# Reading the interface of a minibinder against a DUF433 protein

The target is a DUF433 domain-containing protein from Bacillota: MIPPIRLYLDSFYFMVGRMVIMETEKEIVDYFGRILKEYNSAVSMNTKILGNMPVMKGTRIPVSLIVACFRDGMALEEISNSYNVTLEDIEIAMNFVIKLLDFPFQN

The starting design is a 70-residue minibinder: MSKKRRRKLLKKFGKALGKRDEKFYEEFVERGEEALDIIEEKYGPEAADLFLEKLIEMFPEALEVEEEEQ

The predicted pose of the binder on its target:
């Protein structure tokens, strides 16, 4: 795909905006990495999966899929049995998702 | 994206998260709105957009790739 005209229209803000966004992106990614380490009893990052999505530890099941199962109305016990993960690990993974929001509150 | 659009996406993700436990919905949305407001004030609106984008990139199944409006 060639994003031709839109790419050129944004070019004059490119240097300043890119520098600020790159620095902020690094801080966000570093924070998310720290939270992944804090919650590594139940979640991990699987580098084999493109996009570096968190997975339930010891599995290839993305945390995103667990959330989708909630959205679709699956009971916790049904999810636990279907993916062979404990209810405790599911709860820890959900708290991990909430903890990611604390980026601007960190001391 | 607009501040209203960010709030809508945050709530959509929060609804998925909290379908079985209202505690997770309430906590996710409350903390998320506060976080986005603080990031926007401190780093600008583009940074708030980036934070939300990075967050939801980790959870595409939860949102079913409904990002075409951005």
């Amino acid at each position: 795909m060639i994003p031709p005209i839109r790419l050129y229209l944004d070019s004059f803000y490119f240097m300043v905006g890119r520098m600020v966004i790159m620095e902020t992106e690094k801080e966000i990614v570093d924070y998310f990495g720290r939270i992944l380490k804090e919650y590594n009893s139940a979640v991990s990052m699987n580098t084999k999966i493109l996009g570096n999505m968190p997975v339930m530890k010891g599995t290839r099941i993305p945390v995103s899929l667990i959330v989708a199962c909630f959205r679709d109305g699956m009971a916790l016990e049904e999810i636990s049995n279907s993916y062979n993960v404990t209810l405790e690990d599911i709860e820890i993974a959900m708290n991990f998702v909430i903890k990611l929001l604390d980026f601007p509150f960190q001391n | 994206m607009s501040k209203k659009r960010r709030r809508k996406l945050l709530k959509k993700f929060g609804k998925a998260l909290g379908k079985r436990d209202e505690k997770f919905y309430e906590e996710f949305v409350e903390r998320g709105e506060e976080a986005l407001d603080i990031i926007e004030e401190k780093y600008g609106p583009e940074a708030a957009d980036l934070f939300l984008e990075k967050l939801i990139e980790m959870f595409p199944e939860a949102l079913e790739v409904e990002e075409e409006e951005q």

The site is largely helical and hydrophobic. Binder helix 1 lies against target Val67, Phe70 and Arg71, helix 2 follows the target from Met94 to Phe105, and helix 3 covers target Ile28, Phe32 and Leu100. The loop after helix 3 hydrogen-bonds to target Ser64 and Arg71.

Every structure and binding effect here is computed rather than measured. Each round modifies the best design so far, which I call the reference.

## Round 1: Ala62 to Gly

Predicted affinity for Ala62 to Gly shows a large decline from the starting design. In the binder loop, Ala62 rests against target Val67 while its backbone hydrogen-bonds to target Ser64 and Arg71. The variant cannot be placed reliably, so its contacts are unknown. Glycine removes a methyl group and frees the backbone, which may cost both packing and hydrogen-bond geometry.

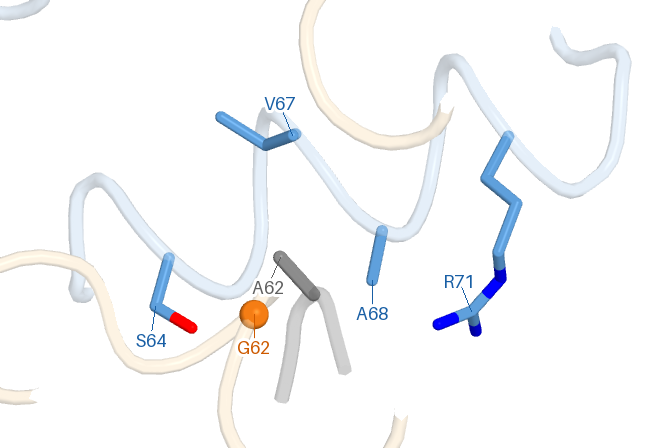
Ala62 to Gly overlaid on the earlier pose, with the old side chain gray, the new residue orange and target Ser64, Val67 and Arg71 blue. Throughout, dashed lines are the polar contacts of just the one model drawn; the text follows the consensus of the predictions, so the two can differ.

## Round 2: Leu55 to Tyr

So here's the deal with Leu55 to Tyr: it is predicted to bind better. On binder helix 3, leucine touches only target Leu100. Tyrosine keeps that contact, reaches target Phe32 and Leu101, and hydrogen-bonds to the backbone of target Val97. The ring probably fills hydrophobic space that leucine leaves open. This becomes the reference.

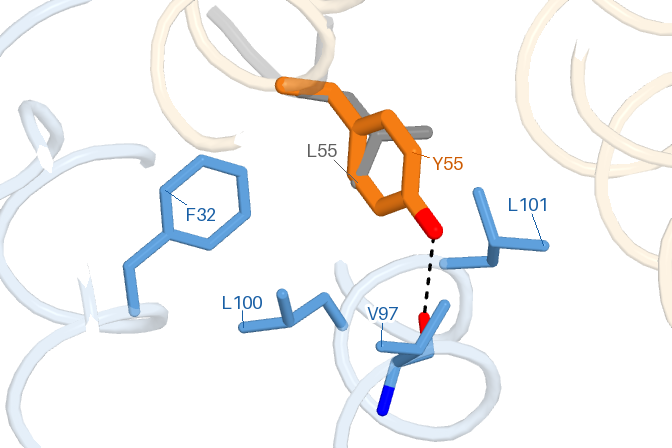
Leu55 to Tyr with target Phe32, Val97, Leu100 and Leu101.

## Round 3: Tyr43 to Val, Phe51 to Leu, Tyr55 to Asn

This variant's modelled grip is far looser than before. Binder Phe51 normally sits among target Ile28, Phe32, Leu101 and Phe103, sharing that patch with binder Tyr55, while Tyr43 on helix 2 only grazes the target. No dependable pose emerges for the variant. I suspect the loss of both central rings, though the three substitutions are not separated.

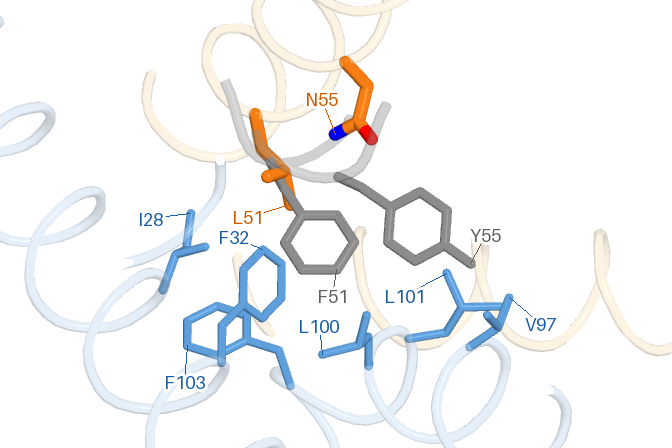
Phe51 to Leu and Tyr55 to Asn overlaid on the earlier pose, near target Ile28, Phe32 and Leu101.

## Round 4: Ala47 to Lys, Tyr55 to Met, Met58 to Phe

Applied together, these helix 3 substitutions are predicted to be very detrimental to binding. Lys47 meets target Thr24, and Phe58 adds target Leu36, Met45 and Phe96 to the methionine's contacts. Met55, however, gives up target Leu101 and the bond to target Val97. Losing the tyrosine or crowding position 58 could be responsible; touching more of the target need not mean fitting it better.

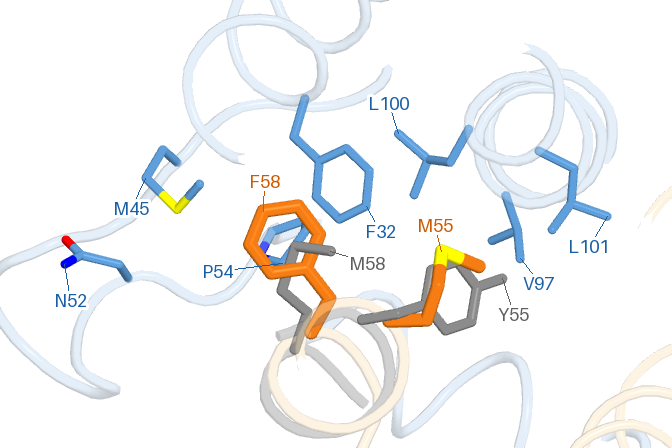
Met58 to Phe and Tyr55 to Met with target Phe32, Met45, Pro54 and Leu100.

## Round 5: Glu66 to Tyr

If I had to sum up the prediction for Glu66 to Tyr in a word, it'd be worse. Neither residue in the binder's tail holds a lasting contact. Elsewhere, binder Arg20, Phe24 and Glu27 lose touch with target Phe70, Met94 and Ile98, respectively. The local contacts don't explain that shift.

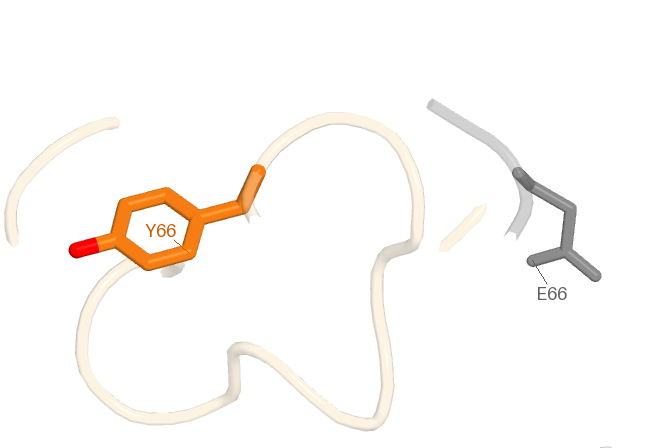
Glu66 to Tyr, with the old binder overlaid on the new pose and no target residue close enough to draw.

## Round 6: Pro60 to Asn

The change is Pro60 to Asn, and the computed hold is much looser. Proline in the binder loop leans on target Met53, whereas asparagine finds no stable partner. Neighbouring Glu61 loses its hydrogen bonds to target Ser64, and binder Leu17 leaves target Val97. Proline's rigidity plausibly shapes the loop for binding.

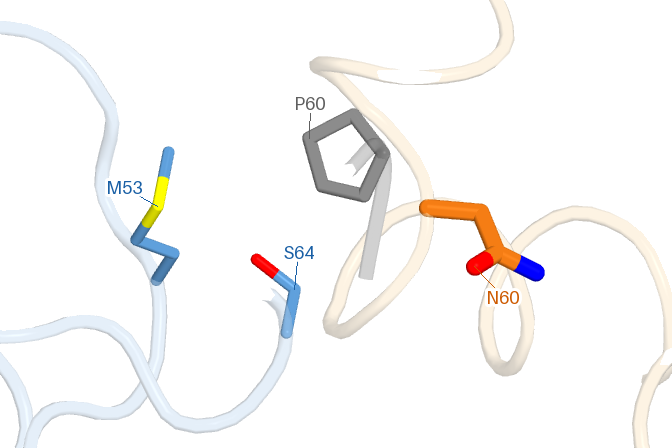
Pro60 to Asn with target Met53 and Ser64.

## Round 7: Lys19 to Phe, Glu57 to Gln

Predicted affinity for this pair declines from the reference. Lys19 on binder helix 1 lies against target Phe70, and phenylalanine fails to keep that contact despite being more hydrophobic. Binder position 57 has no steady partner either way. Helix 2 also loses packing on target Met94 and Ile98, which may outweigh a new contact between binder Arg31 and target Phe105.

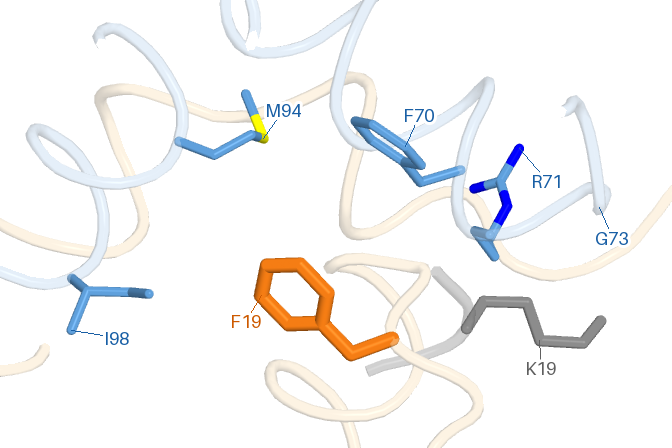
Lys19 to Phe with target Phe70, Arg71, Met94 and Ile98.

## Round 8: Arg20 to Ala, Glu34 to Arg, Tyr43 to Lys

Here's the deal with this trio: it is expected to bind better. Where binder Tyr43 only brushes the surface, Lys43 rests on target Thr24 and forms a salt bridge with target Glu27. Arg34 keeps the contact with target Phe105. Ala20 still touches target Phe70 but gives up target Leu76 and a salt bridge to target Glu91.

Binder Arg31 and Leu50 also pick up target Ile98 and Thr24, respectively. The new charge pair is a tempting explanation, but nothing isolates it. All three substitutions join the reference.

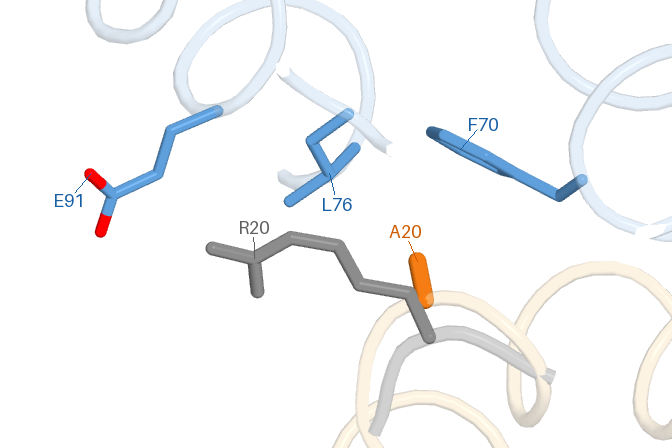
Arg20 to Ala with target Phe70, Leu76 and Glu91.

## Round 9: Pro60 to Gln, Glu61 to His

This variant's predicted grip is looser than before. Binder Gln60 loses target Met53, while His61 spreads over target Met53, Pro62, Ser64 and Leu65. The backbone hydrogen bonds from binder positions 59, 61 and 62 to target Ser64 disappear, and binder Tyr55 leaves target Phe32. As in round 6, replacing the proline may distort the loop.

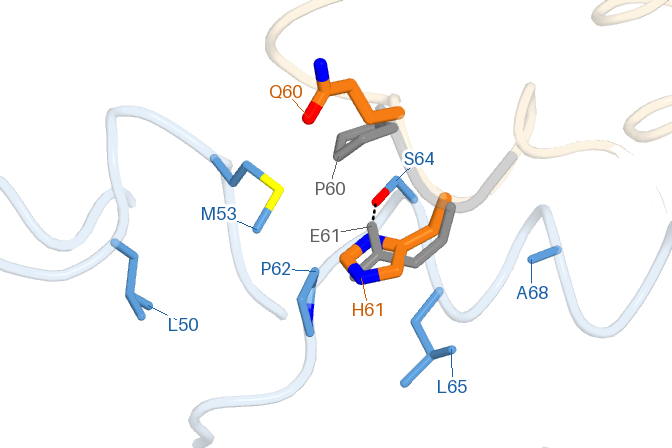
Pro60 to Gln and Glu61 to His with target Met53, Pro62, Ser64 and Leu65.

## Round 10: Lys8 to Arg

Applied to this binder, Lys8 to Arg is predicted to be neutral. The substitution preserves the charge at a helix 1 position where neither side chain engages the target. The reference keeps lysine.

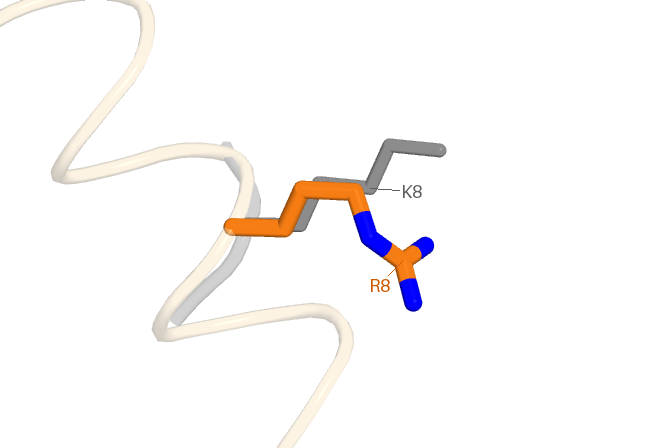
Lys8 to Arg, with no target residue close enough to draw.

## Round 11: Glu27 to Ala, Lys43 to Thr

In a word, the prediction for this pair is neutral. Binder Ala27 touches target Ile98 just as glutamate does. Thr43 loses the salt bridge to the target's own Glu27, while binder Lys23 gains one with target Glu91. Either the new bridge compensates or the old one matters little. The reference stays put.

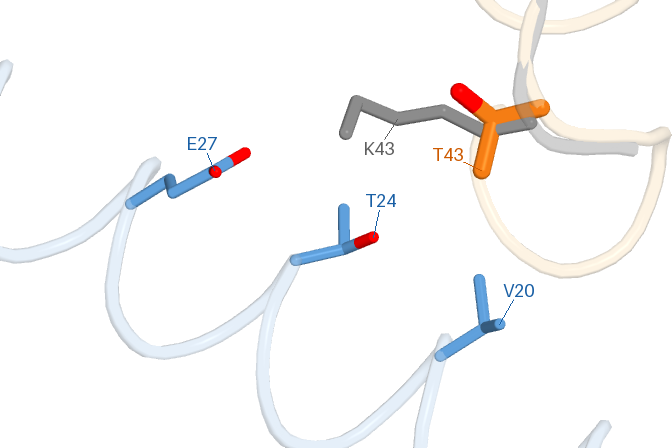
Lys43 to Thr with target Val20, Thr24 and Glu27.

## Round 12: Ala35 to Gly, Phe51 to Met, Tyr55 to Trp

With these three changes, the modelled hold is looser. Binder Gly35 only skims target Pro104 and Phe105, where alanine sits snugly. Met51 keeps the phenylalanine's partners, and Trp55 keeps the bond to target Val97 but loses target Phe32. Binder Leu17 and Arg31 also shed contacts. A more flexible helix 2 or a poorer central fit could each contribute.

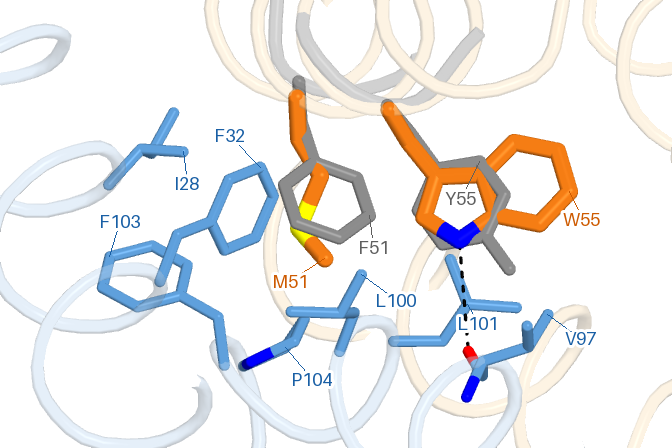
Phe51 to Met and Tyr55 to Trp with target Ile28, Phe32, Val97 and Leu101.

## Round 13: Tyr55 to Phe, Glu61 to Ala

Predicted affinity here shows no real departure from the reference. Binder Phe55 contacts target Val97, Leu100 and Leu101, without the hydroxyl's hydrogen bond or the contact with target Phe32. Ala61 loses its side-chain bond to target Ser64 but retains the backbone bonds to target Ser64 and Arg71.

This suggests that the ring at 55 and the backbone at 61 matter most, although new contacts from binder Lys23 and Phe59, to target Glu91 and Phe96, may offset losses. Neither substitution is kept.

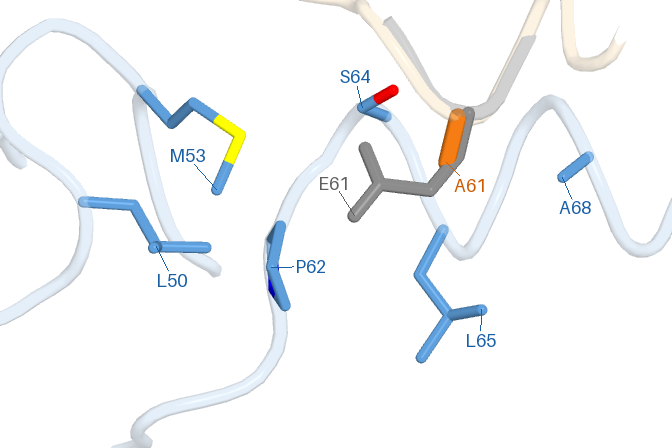
Glu61 to Ala with target Met53, Pro62, Ser64 and Leu65.

## Round 14: Arg34 to Gln

The deal with Arg34 to Gln is that it is predicted to bind about the same. Arginine on binder helix 2 lies against target Phe105, which glutamine hardly reaches. That contact and the positive charge both seem dispensable. Arg34 stays.

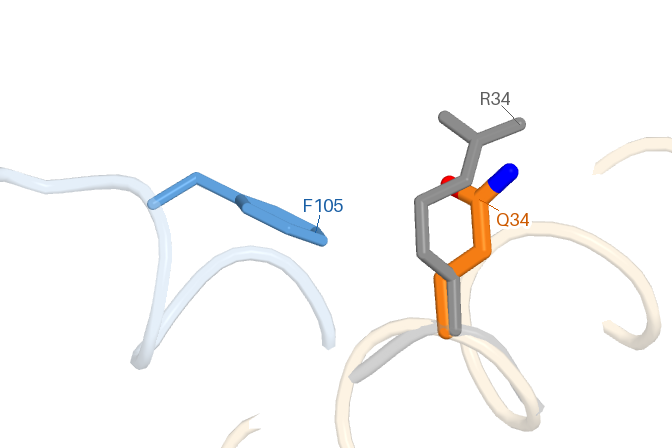
Arg34 to Gln with target Phe105.

## Round 15: Ala20 to Gly

The Ala20 to Gly variant's computed grip is no tighter or looser than before. Binder position 20 loses most of its contact with target Phe70, and binder Arg31 leaves target Ile98. This methyl group apparently contributes little, but the reference keeps it.

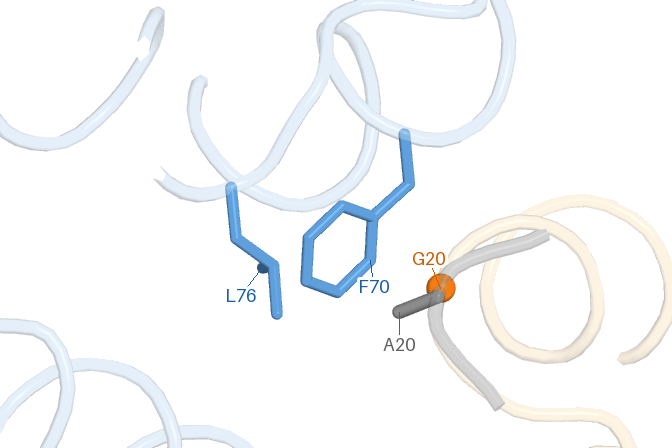
Ala20 to Gly with target Phe70 and Leu76.

## Round 16: Phe24 to Tyr, Ile38 to Ala

Applied to this binder, these helix 2 substitutions are predicted to be beneficial. Tyr24 sits on target Met94 and Ile98, and Ala38 on target Pro104 and Phe105, the same partners as before. The contacts therefore don't explain the gain or say which substitution supplies it. Both enter the reference.

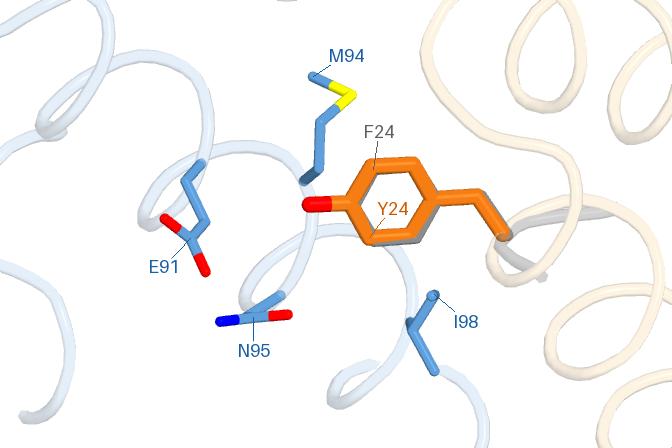
Phe24 to Tyr with target Glu91, Met94, Asn95 and Ile98.

## Round 17: Leu17 to Ala

If I had to sum up the prediction for Leu17 to Ala, it'd be far worse. Leucine on binder helix 1 spans target Val67 and Val97, whereas alanine only grazes the surface. Binder Lys19 and Phe28 gain contacts with target Arg71 and Met94, but these probably cannot make up for the hydrophobic gap.

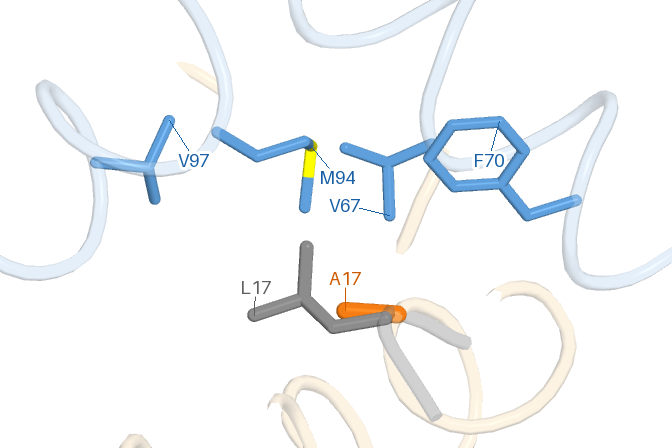
Leu17 to Ala with target Val67, Phe70, Met94 and Val97.

## What this target wants from a binder

The best design comes from round 16 and is predicted to bind far better than the start. It carries Arg20 to Ala, Phe24 to Tyr, Glu34 to Arg, Ile38 to Ala, Tyr43 to Lys and Leu55 to Tyr.

Final sequence: MSKKRRRKLLKKFGKALGKADEKYYEEFVERGERALDAIEEKKGPEAADLFLEKYIEMFPEALEVEEEEQ

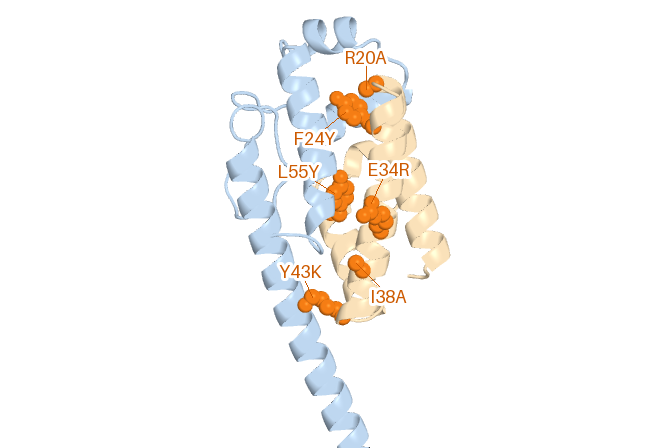
The final complex, with the target pale blue, the binder pale orange and the side chains that differ from the start as orange spheres.

The predictions favor a well-fitted hydrophobic centre. That means tyrosine, or probably phenylalanine, at binder position 55 against target Val97, Leu100 and Leu101, and leucine at 17 against target Val67 and Val97. Binder Ala35, Phe51 and Met58 look worth keeping, though they are changed only in combinations.

They also favor binder Pro60 and Ala62, in a loop whose backbone bonds to target Ser64 and Arg71, and the pairing of Tyr24 with Ala38 on helix 2. Binder positions 8, 20, 27, 34 and 43 appear more tolerant, and no single salt bridge is shown to be essential.

They argue against shrinking binder Leu17, putting glycine at 62, replacing Pro60 or stripping the rings from 51 and 55. Aromatics are no general remedy either: tyrosine at 66 and the variant with phenylalanine at 19 both lower predicted binding, and neither ring finds a steady partner on the target.